Client: The target is chicken hematopoietic prostaglandin D synthase: PNYKLTYFNLRGRAEICRYLFAYAGIKYEDHRLEGADWPKIKPTIPFGKVPILEVDGVIIHQSLAIARYLARESGLAGQTPVEQALADAIVDTIDDFMMLFPWAEKNQDVKEKAFNDILTNKAPELLKDLDTFLGDKKWFVGKSVTWADFYWDVCSTTLLSYKADLADKYPRLLALRDRVEALPAIAAWIQKRPKTAI

The starting nanobody is: QVQLVESGGGLVQPGGSLRLSCAASGFIFSISFMTWVRQAPGKGPEWIAVIHNNVVEDRTDSTKGRFTISRDNAKNTLYLQMTSLKPEDTALYYCAKAFLGDGEFEISYRGPGTQVTVSS

Computed backbone of the complex, before any changes:
């Protein structure tokens, strides 16, 4: 199929999709919008939000719906129905936490206070739970990498850009980041992707 | 009360170096996006780079590799190290606090700027 991913020139909500394309070796158009063009483009987008993925002209919206579709198409969603549910649960748990941040807040003082509070007072509980779930395993779920491991790396990259010492107490979670980023297709993607602050 | 105060500008010969500093107060510096922007006569503003802690997004191709944005969160200070300066780098350089709008960075506060003049 012809794949076209549309998002801003950011890692953001599209980066999990880009990891999946890179790892699976799937050819796609990485269409990166200019922010100045967004007001003109937004009315043409179903539900008015990006990312979207076009698959032979059919539009799929919602970043995690797109990512789950790509993970299933590429064998990265889990090997059994139970493993698939576990991978989904980890992704959903991480996303629930990421949604606590008021990304759309226009008042920057309110936004900064909320970000600082979440990073200081709420993140430790998530990290403890993820660390406990990971334990001594190589990957969150099963015997091979899944999109849950990718989502941890993608989201923690952003979290660490806000608070560099966030995961210092959780070396196994940091090691998982290293393990994901050492996968050859992922390492190559990280090297060539546009360098963006978020 | 946000305050941004730049220093370190001046007259320099082509090929020279300068280090600009920006003292910041009145906001949570460590979690903020910061940027250096330059304004030359007759040109629109040019964003040099955006920095979020140690993550840098270069924004102007002609300064990439020659100008390095950095920050010291303990001192609430933003820096721009400028090398291999050229006459076309002559501009008012100002430090700014940025935020992410709908897919694009915007400035919420800026300083008065410091003049950099590159001339023989």
């Amino acid at each position: 199929p012809n794949y076209k991913l549309t998002y801003f020139n950011l890692r953001g909500r599209a980066e999990i999709c880009r990891y999946l394309f890179a790892y699976a070796g799937i050819k796609y158009e990485d269409h990166r919008l200019e922010g100045a063009d967004w007001p003109k483009i937004k009315p043409t987008i179903p539900f008015g939000k990006v990312p979207i993925l076009e698959v032979d002209g059919v539009i799929i919206h919602q970043s995690l719906a797109i990512a789950r579709y790509l993970a299933r198409e590429s064998g990265l969603a889990g090997q059994t129905p139970v493993e698939q549910a576990l991978a989904d649960a980890i992704v959903d748990t991480i996303d629930d936490f990421m949604m606590l941040f008021p990304w759309a807040e226009k008042n920057q003082d309110v936004k900064e206070k909320a970000f600082n509070d979440i990073l200081t007072n709420k993140a430790p509980e998530l990290l403890k739970d993820l660390d406990t779930f990971l334990g001594d395993k190589k990957w969150f779920v099963g015997k091979s990498v899944t999109w849950a491991d990718f989502y941890w790396d993608v989201c923690s990259t952003t979290l660490l850009s806000y608070k560099a010492d966030l995961a210092d107490k959780y070396p196994r979670l940091l090691a998982l980041r290293d393990r994901v980023e050492a996968l050859p297709a992922i390492a190559a993607w990280i090297q060539k992707r546009p360098k963006t602050a978020i | 009360q946000v305050q941004l105060v730049e220093s370190g500008g001046g007259l320099v010969q082509p090929g020279g170096s300068l280090r600009l500093s920006c003292a910041a107060s009145g906001f949570i510096f460590s979690i903020s996006f910061m940027t250096w922007v330059r304004q030359a006569p007759g040109k629109g503003p040019e964003w040099i780079a955006v920095i979020h802690n140690n993550v840098v997004e270069d924004r102007t191709d002609s300064t990439k590799g020659r100008f390095t944005i950095s920050r010291d969160n303990a001192k609430n200070t933003l820096y721009l190290q400028m090398t291999s300066l050229k006459p076309e780098d002559t501009a008012l350089y100002y430090c700014a606090k940025a935020f992410l709008g709908d897919g694009e960075f915007e400035i919420s506060y800026r300083g008065p700027g410091t003049q950099v003049t590159v001339s023989s």

Consultant: All structures and binding effects here are predictions from computer models, not measurements.

Client: Numbering sequentially along each chain, what does leucine in place of the binder's His52, in CDR2, do?

Consultant: Predicted binding is much stronger, and this design becomes the parent. Leucine gives up histidine's hydrogen bond to target Ser161 but still rests against Ser161 and Tyr162. Binder Ile28 also gains a backbone hydrogen bond to target Glu112. A nonpolar side chain may suit the tyrosine's surroundings, though these contacts hardly explain so large a gain.

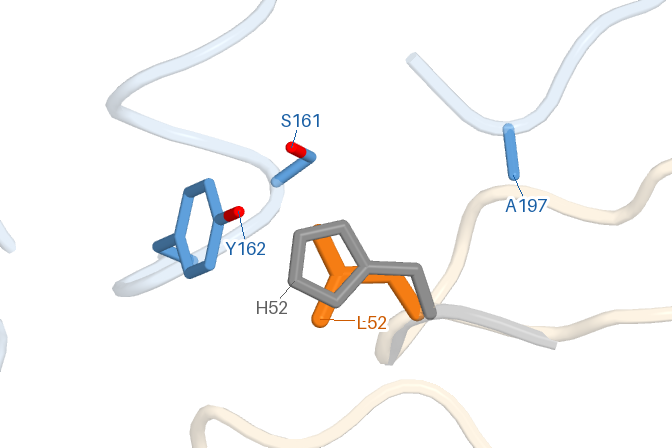
Leucine in place of His52 near target Ser161 and Tyr162, with the old side chain gray, the new one orange and the target's residues blue. Dashes in these pictures mark polar contacts in a single prediction; the description keeps to bonds found in a majority of the models.

Client: And aspartate in place of Asn54, in the same loop?

Consultant: Predicted binding is about the same, so the parent stays. Neither residue keeps a lasting contact with the target, which may be why the added charge matters little.

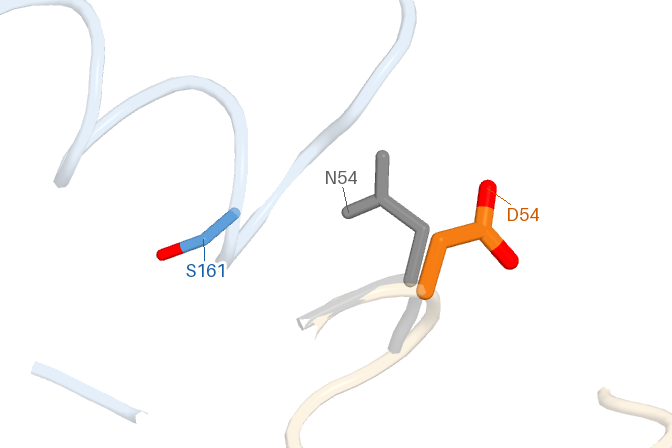
Aspartate in place of Asn54, with target Ser161.

Client: What about tyrosine in place of Ser32 in CDR1, with glycine in place of Asn53 in CDR2?

Consultant: The predicted effect is neutral, and the pair is dropped. Serine only grazes target Glu112, whereas tyrosine lies against it and hydrogen bonds to both it and the Gln108 backbone. Asn53 bonds to the backbones of target Ser161 and Tyr162, but glycine bonds only to Ser161. Binder Ile31 and Phe99 also lose packing, so gains and losses may cancel.

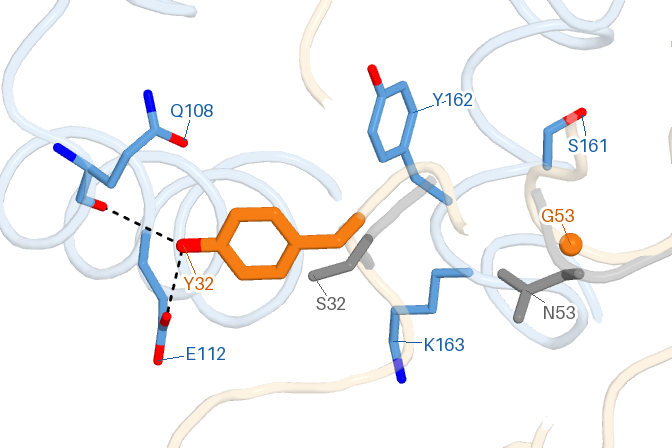
Tyrosine in place of Ser32 and glycine in place of Asn53, with target Gln108, Glu112, Ser161 and Tyr162.

Client: Suppose glycine in place of Asn53 comes with threonine in place of Ile28, in CDR1?

Consultant: That makes predicted binding stronger, and both edits enter the parent. The smaller, more polar threonine only brushes target Glu112, where isoleucine has a backbone hydrogen bond and leans on both Glu112 and Asn116. Glycine again bonds to the target's Ser161 backbone. These sparser contacts don't explain the gain, and neither edit is tested alone.

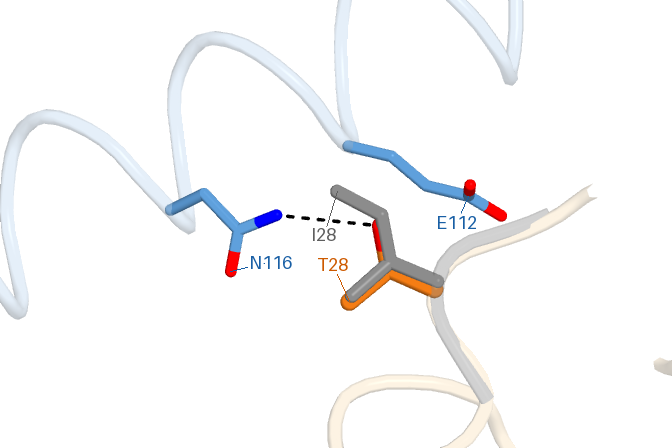
Threonine in place of Ile28, with target Glu112 and Asn116.

Client: The next round puts proline in place of Val56 and glutamine in place of Glu57 in CDR2, plus glutamate in place of Gly101 and phenylalanine in place of Glu104 in CDR3. What happens?

Consultant: The predicted effect is slightly positive, and all four carry forward. Binder Glu104 meets only target Gly35 and the Ala36 backbone, while the phenylalanine ring spreads across Phe8, Leu33, Glu34, Gly35 and Trp38, a largely nonpolar patch. Glu101 forms a salt bridge with target Lys106, where glycine has no stable contact. Gln57 retains packing against target Thr196 and Ala197 and the hydrogen bond to the Ala197 backbone, and adds Lys195. Pro56, like valine, just skims that lysine. No single edit can take the credit.

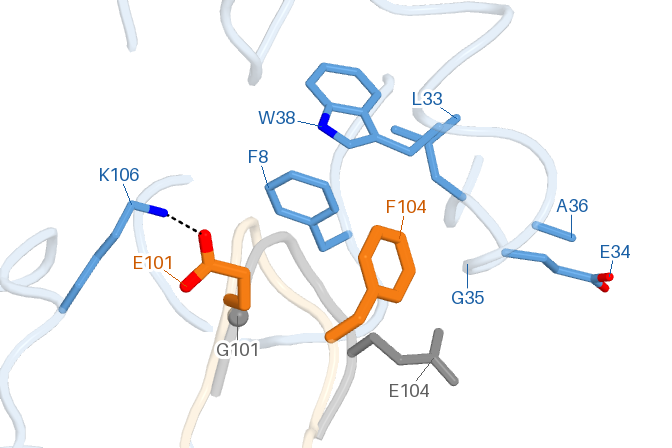
Phenylalanine in place of Glu104 and glutamate in place of Gly101, with target Phe8, Leu33, Trp38 and Lys106.

Client: What if two starting residues return, histidine in place of Leu52 and glutamate in place of Phe104?

Consultant: Predicted binding hardly changes, and the parent stands. Histidine recovers its hydrogen bond to target Ser161, while glutamate trades the ring's broad contact for target Gly35 and Ala36. Binder Thr28 gains a hydrogen bond to target Asn116. Polar contacts may offset the lost packing, and leucine's earlier advantage may depend on the residues around it.

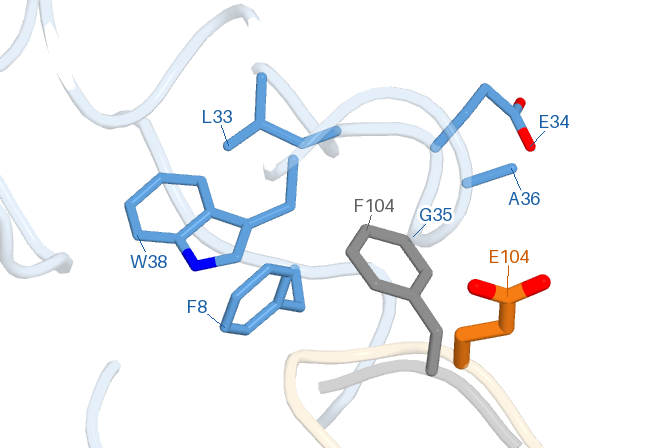
Glutamate in place of Phe104, with target Phe8, Gly35, Ala36 and Trp38.

Client: How about leucine in place of Ile31 in CDR1 and proline in place of Val55 in CDR2?

Consultant: There is no clear predicted effect, so neither is kept. Leucine preserves isoleucine's contacts with target Glu112 and Tyr162 and adds Asn116. Proline loses valine's contact with target Ala197, and binder Gln57 lets go of that alanine too. New contacts, from binder Val50 to Ala197 and binder Thr28 to Glu112, may compensate.

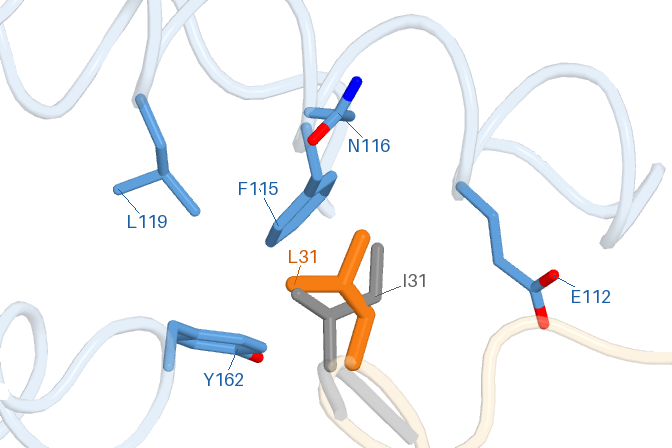
Leucine in place of Ile31, with target Glu112, Asn116 and Tyr162.

Client: And arginine in place of both Thr28 and CDR3's Lys97?

Consultant: Predicted binding is slightly weaker, leaving the parent as it is. Arg28 exchanges a backbone hydrogen bond to target Glu112 for packing along Glu112, Lys113 and Asn116. Arg97 keeps lysine's salt bridge to Glu112, adds one to target Asp109 and touches Gln108. Positive charge looks suited to this acidic stretch of helix, so the contacts don't account for the dip.

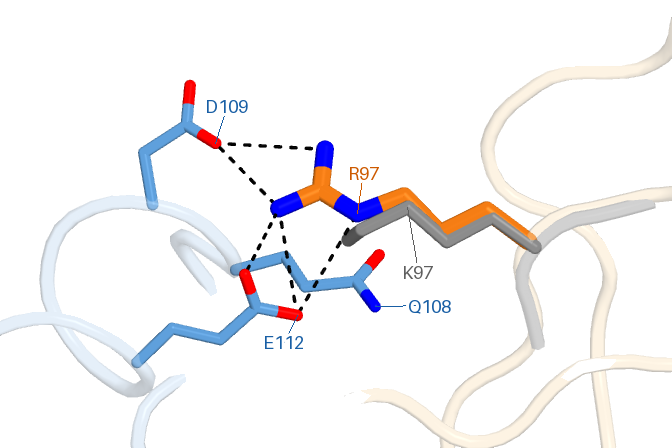
Arginine in place of Lys97, with target Gln108, Asp109 and Glu112.

Client: What if leucine in place of Ile31 and proline in place of Val55 are joined by glutamate in place of Gln57 and glycine in place of CDR3's Phe99?

Consultant: The predicted effect is negative, and the parent is retained. Leucine shifts from target Glu112 to Asn116 while staying on Tyr162. Binder positions 55 and 57 both leave target Ala197, glycine has no ring to lay against target Gln108, and binder Glu101 loses its salt bridge. Since the first two edits are neutral as a pair, the added ones probably contribute, separately or together.

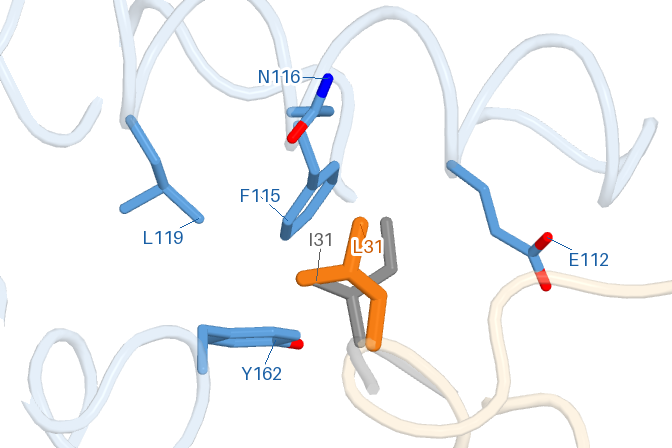
Leucine in place of Ile31, with target Glu112, Phe115, Asn116 and Tyr162.

Client: This round has histidine in place of Ser32 and, in CDR3, tyrosine in place of Phe99, valine in place of Gly103 and isoleucine in place of Phe104. How does it fare?

Consultant: Predicted binding comes out weaker, so none is adopted. Histidine touches target Glu112 without serine's hydrogen bond, and binder Lys97 loses its salt bridge there. Tyrosine maintains the contact with target Gln108. Valine adds packing against target Phe8 and Gly35, but isoleucine reaches only Gly35, and binder Leu100 comes off target Leu10. Either the polar losses or the thinner cover of the nonpolar patch could be responsible.

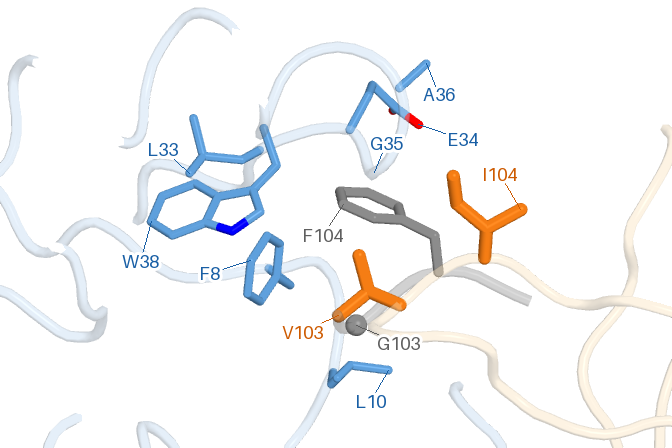
Isoleucine in place of Phe104 and valine in place of Gly103, with target Phe8, Leu10, Gly35 and Trp38.

Client: What comes of threonine in place of Gly53 and valine in place of Gln57?

Consultant: The predicted effect is strongly negative, and both are discarded. Threonine presses against target Ser161, which glycine only skims in this parent. Valine still lies along target Lys195 to Ala197, but its side chain cannot make glutamine's hydrogen bond. Binder Ile31, Val55 and Leu100 all lose packing. That bond also disappears in the neutral round with Pro55, so its loss seems an incomplete explanation. These branched side chains may also disturb how the loops sit.

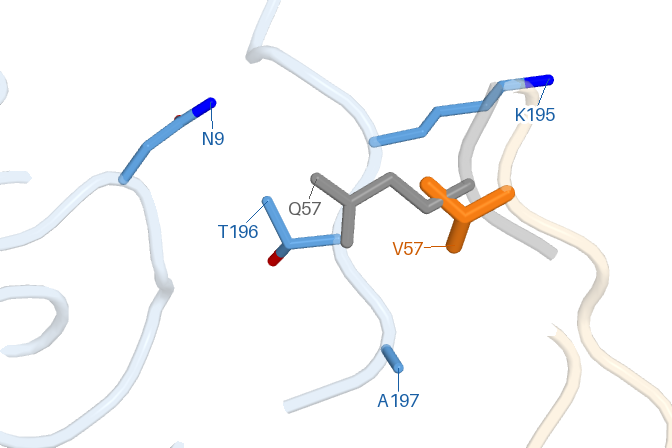
Valine in place of Gln57, with target Lys195, Thr196 and Ala197.

Client: And glutamate in place of Val55, asparagine in place of Gln57, glutamine in place of Glu101 and methionine in place of Phe104?

Consultant: Predicted binding is weaker than for the parent, which stays. Glu55 leaves target Ala197, and the shorter Asn57 scarcely reaches Lys195. Uncharged Gln101 cannot form the salt bridge to target Lys106, and methionine meets target Gly35 and Ala36 but misses the aromatic residues. Binder Asp58 gains hydrogen bonds to the target backbone at Lys195 and Thr196, apparently too little to compensate.

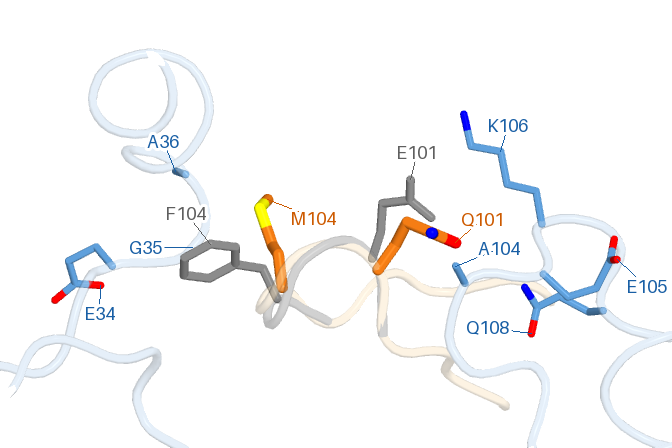
Methionine in place of Phe104 and glutamine in place of Glu101, with target Gly35, Ala36 and Lys106.

Client: What about leucine in place of Ile31, tyrosine in place of both Ser32 and Phe99, and valine in place of CDR3's Ala98?

Consultant: Predicted binding is essentially level, so the parent holds. Leucine stays on target Glu112 and swaps Tyr162 for Phe115. Tyr32 hydrogen bonds to Glu112, as serine does, and also to the target's Gln108 backbone. Tyr99 keeps the ring contact with Gln108, and position 98 stays off the target. Losing binder Lys97's salt bridge may cancel the additions.

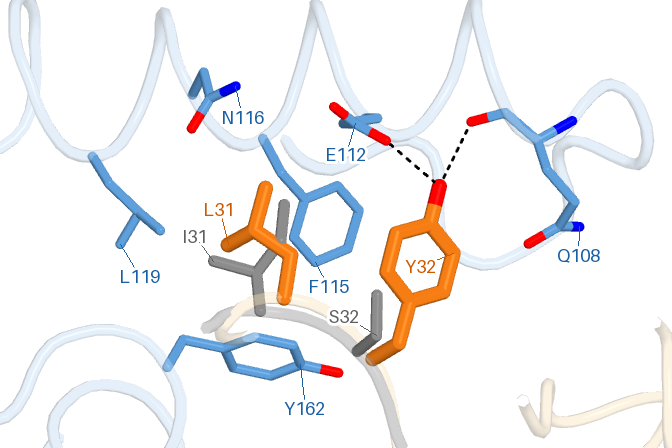
Leucine in place of Ile31 and tyrosine in place of Ser32, with target Gln108, Glu112, Phe115 and Tyr162.

Client: And phenylalanine in place of Val55, by itself?

Consultant: The predicted effect is negligible, and valine remains. The ring keeps the contact with target Ala197 and extends to Arg11 and Thr157, while binder Phe104 slips off target Leu33. There seems to be room for bulk here, but little reward.

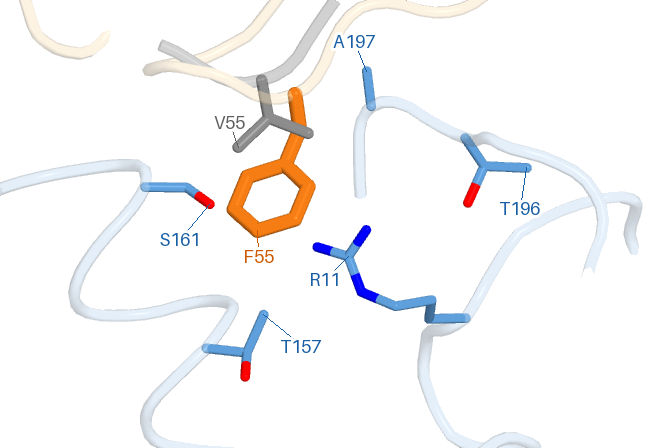
Phenylalanine in place of Val55, with target Arg11, Thr157 and Ala197.

Client: Which design is best overall?

Consultant: The parent from round five, with much stronger predicted binding than the start. It carries Thr28, Leu52, Gly53, Pro56, Gln57, Glu101 and Phe104, and its interface is modelled with confidence.

Its sequence is: QVQLVESGGGLVQPGGSLRLSCAASGFTFSISFMTWVRQAPGKGPEWIAVILGNVPQDRTDSTKGRFTISRDNAKNTLYLQMTSLKPEDTALYYCAKAFLEDGFFEISYRGPGTQVTVSS

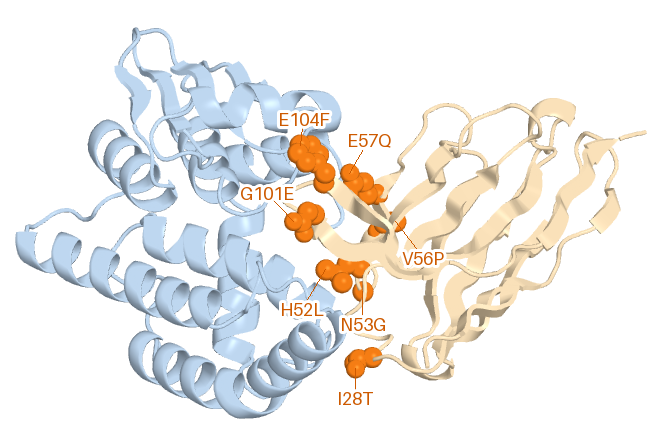
The whole final complex, with the target pale blue, the binder pale orange and side chains that differ from the start as orange spheres.

Client: So what does this target want from a binder?

Consultant: The predictions favor polar partners for target Glu112: a hydrogen bond donor at binder position 32 and a positive charge at 97. Beside target Tyr162 they favor aliphatic residues at 31 and 52. Leu52 is the only isolated gain, though histidine does as well in one later combination.

Along the target's Lys195 to Ala197 tail, they favor glutamine at 57, long enough to pack and able to bond to the backbone. In CDR3, the favored design sets a ring at 99 against target Gln108, Leu100 against target Leu10, an acid at 101 by target Lys106 and a ring at 104 on target Phe8 and Trp38, although that last ring is not indispensable.

The predictions argue most against threonine at 53 paired with valine at 57. Every combination replacing Gln57 gives weaker predicted binding, as do those with glycine at 99 or with isoleucine or methionine at 104, though none of these edits is isolated. Avoid adding bulk merely for more contacts: arginines at 28 and 97 and phenylalanine at 55 touch more of the target without a predicted gain.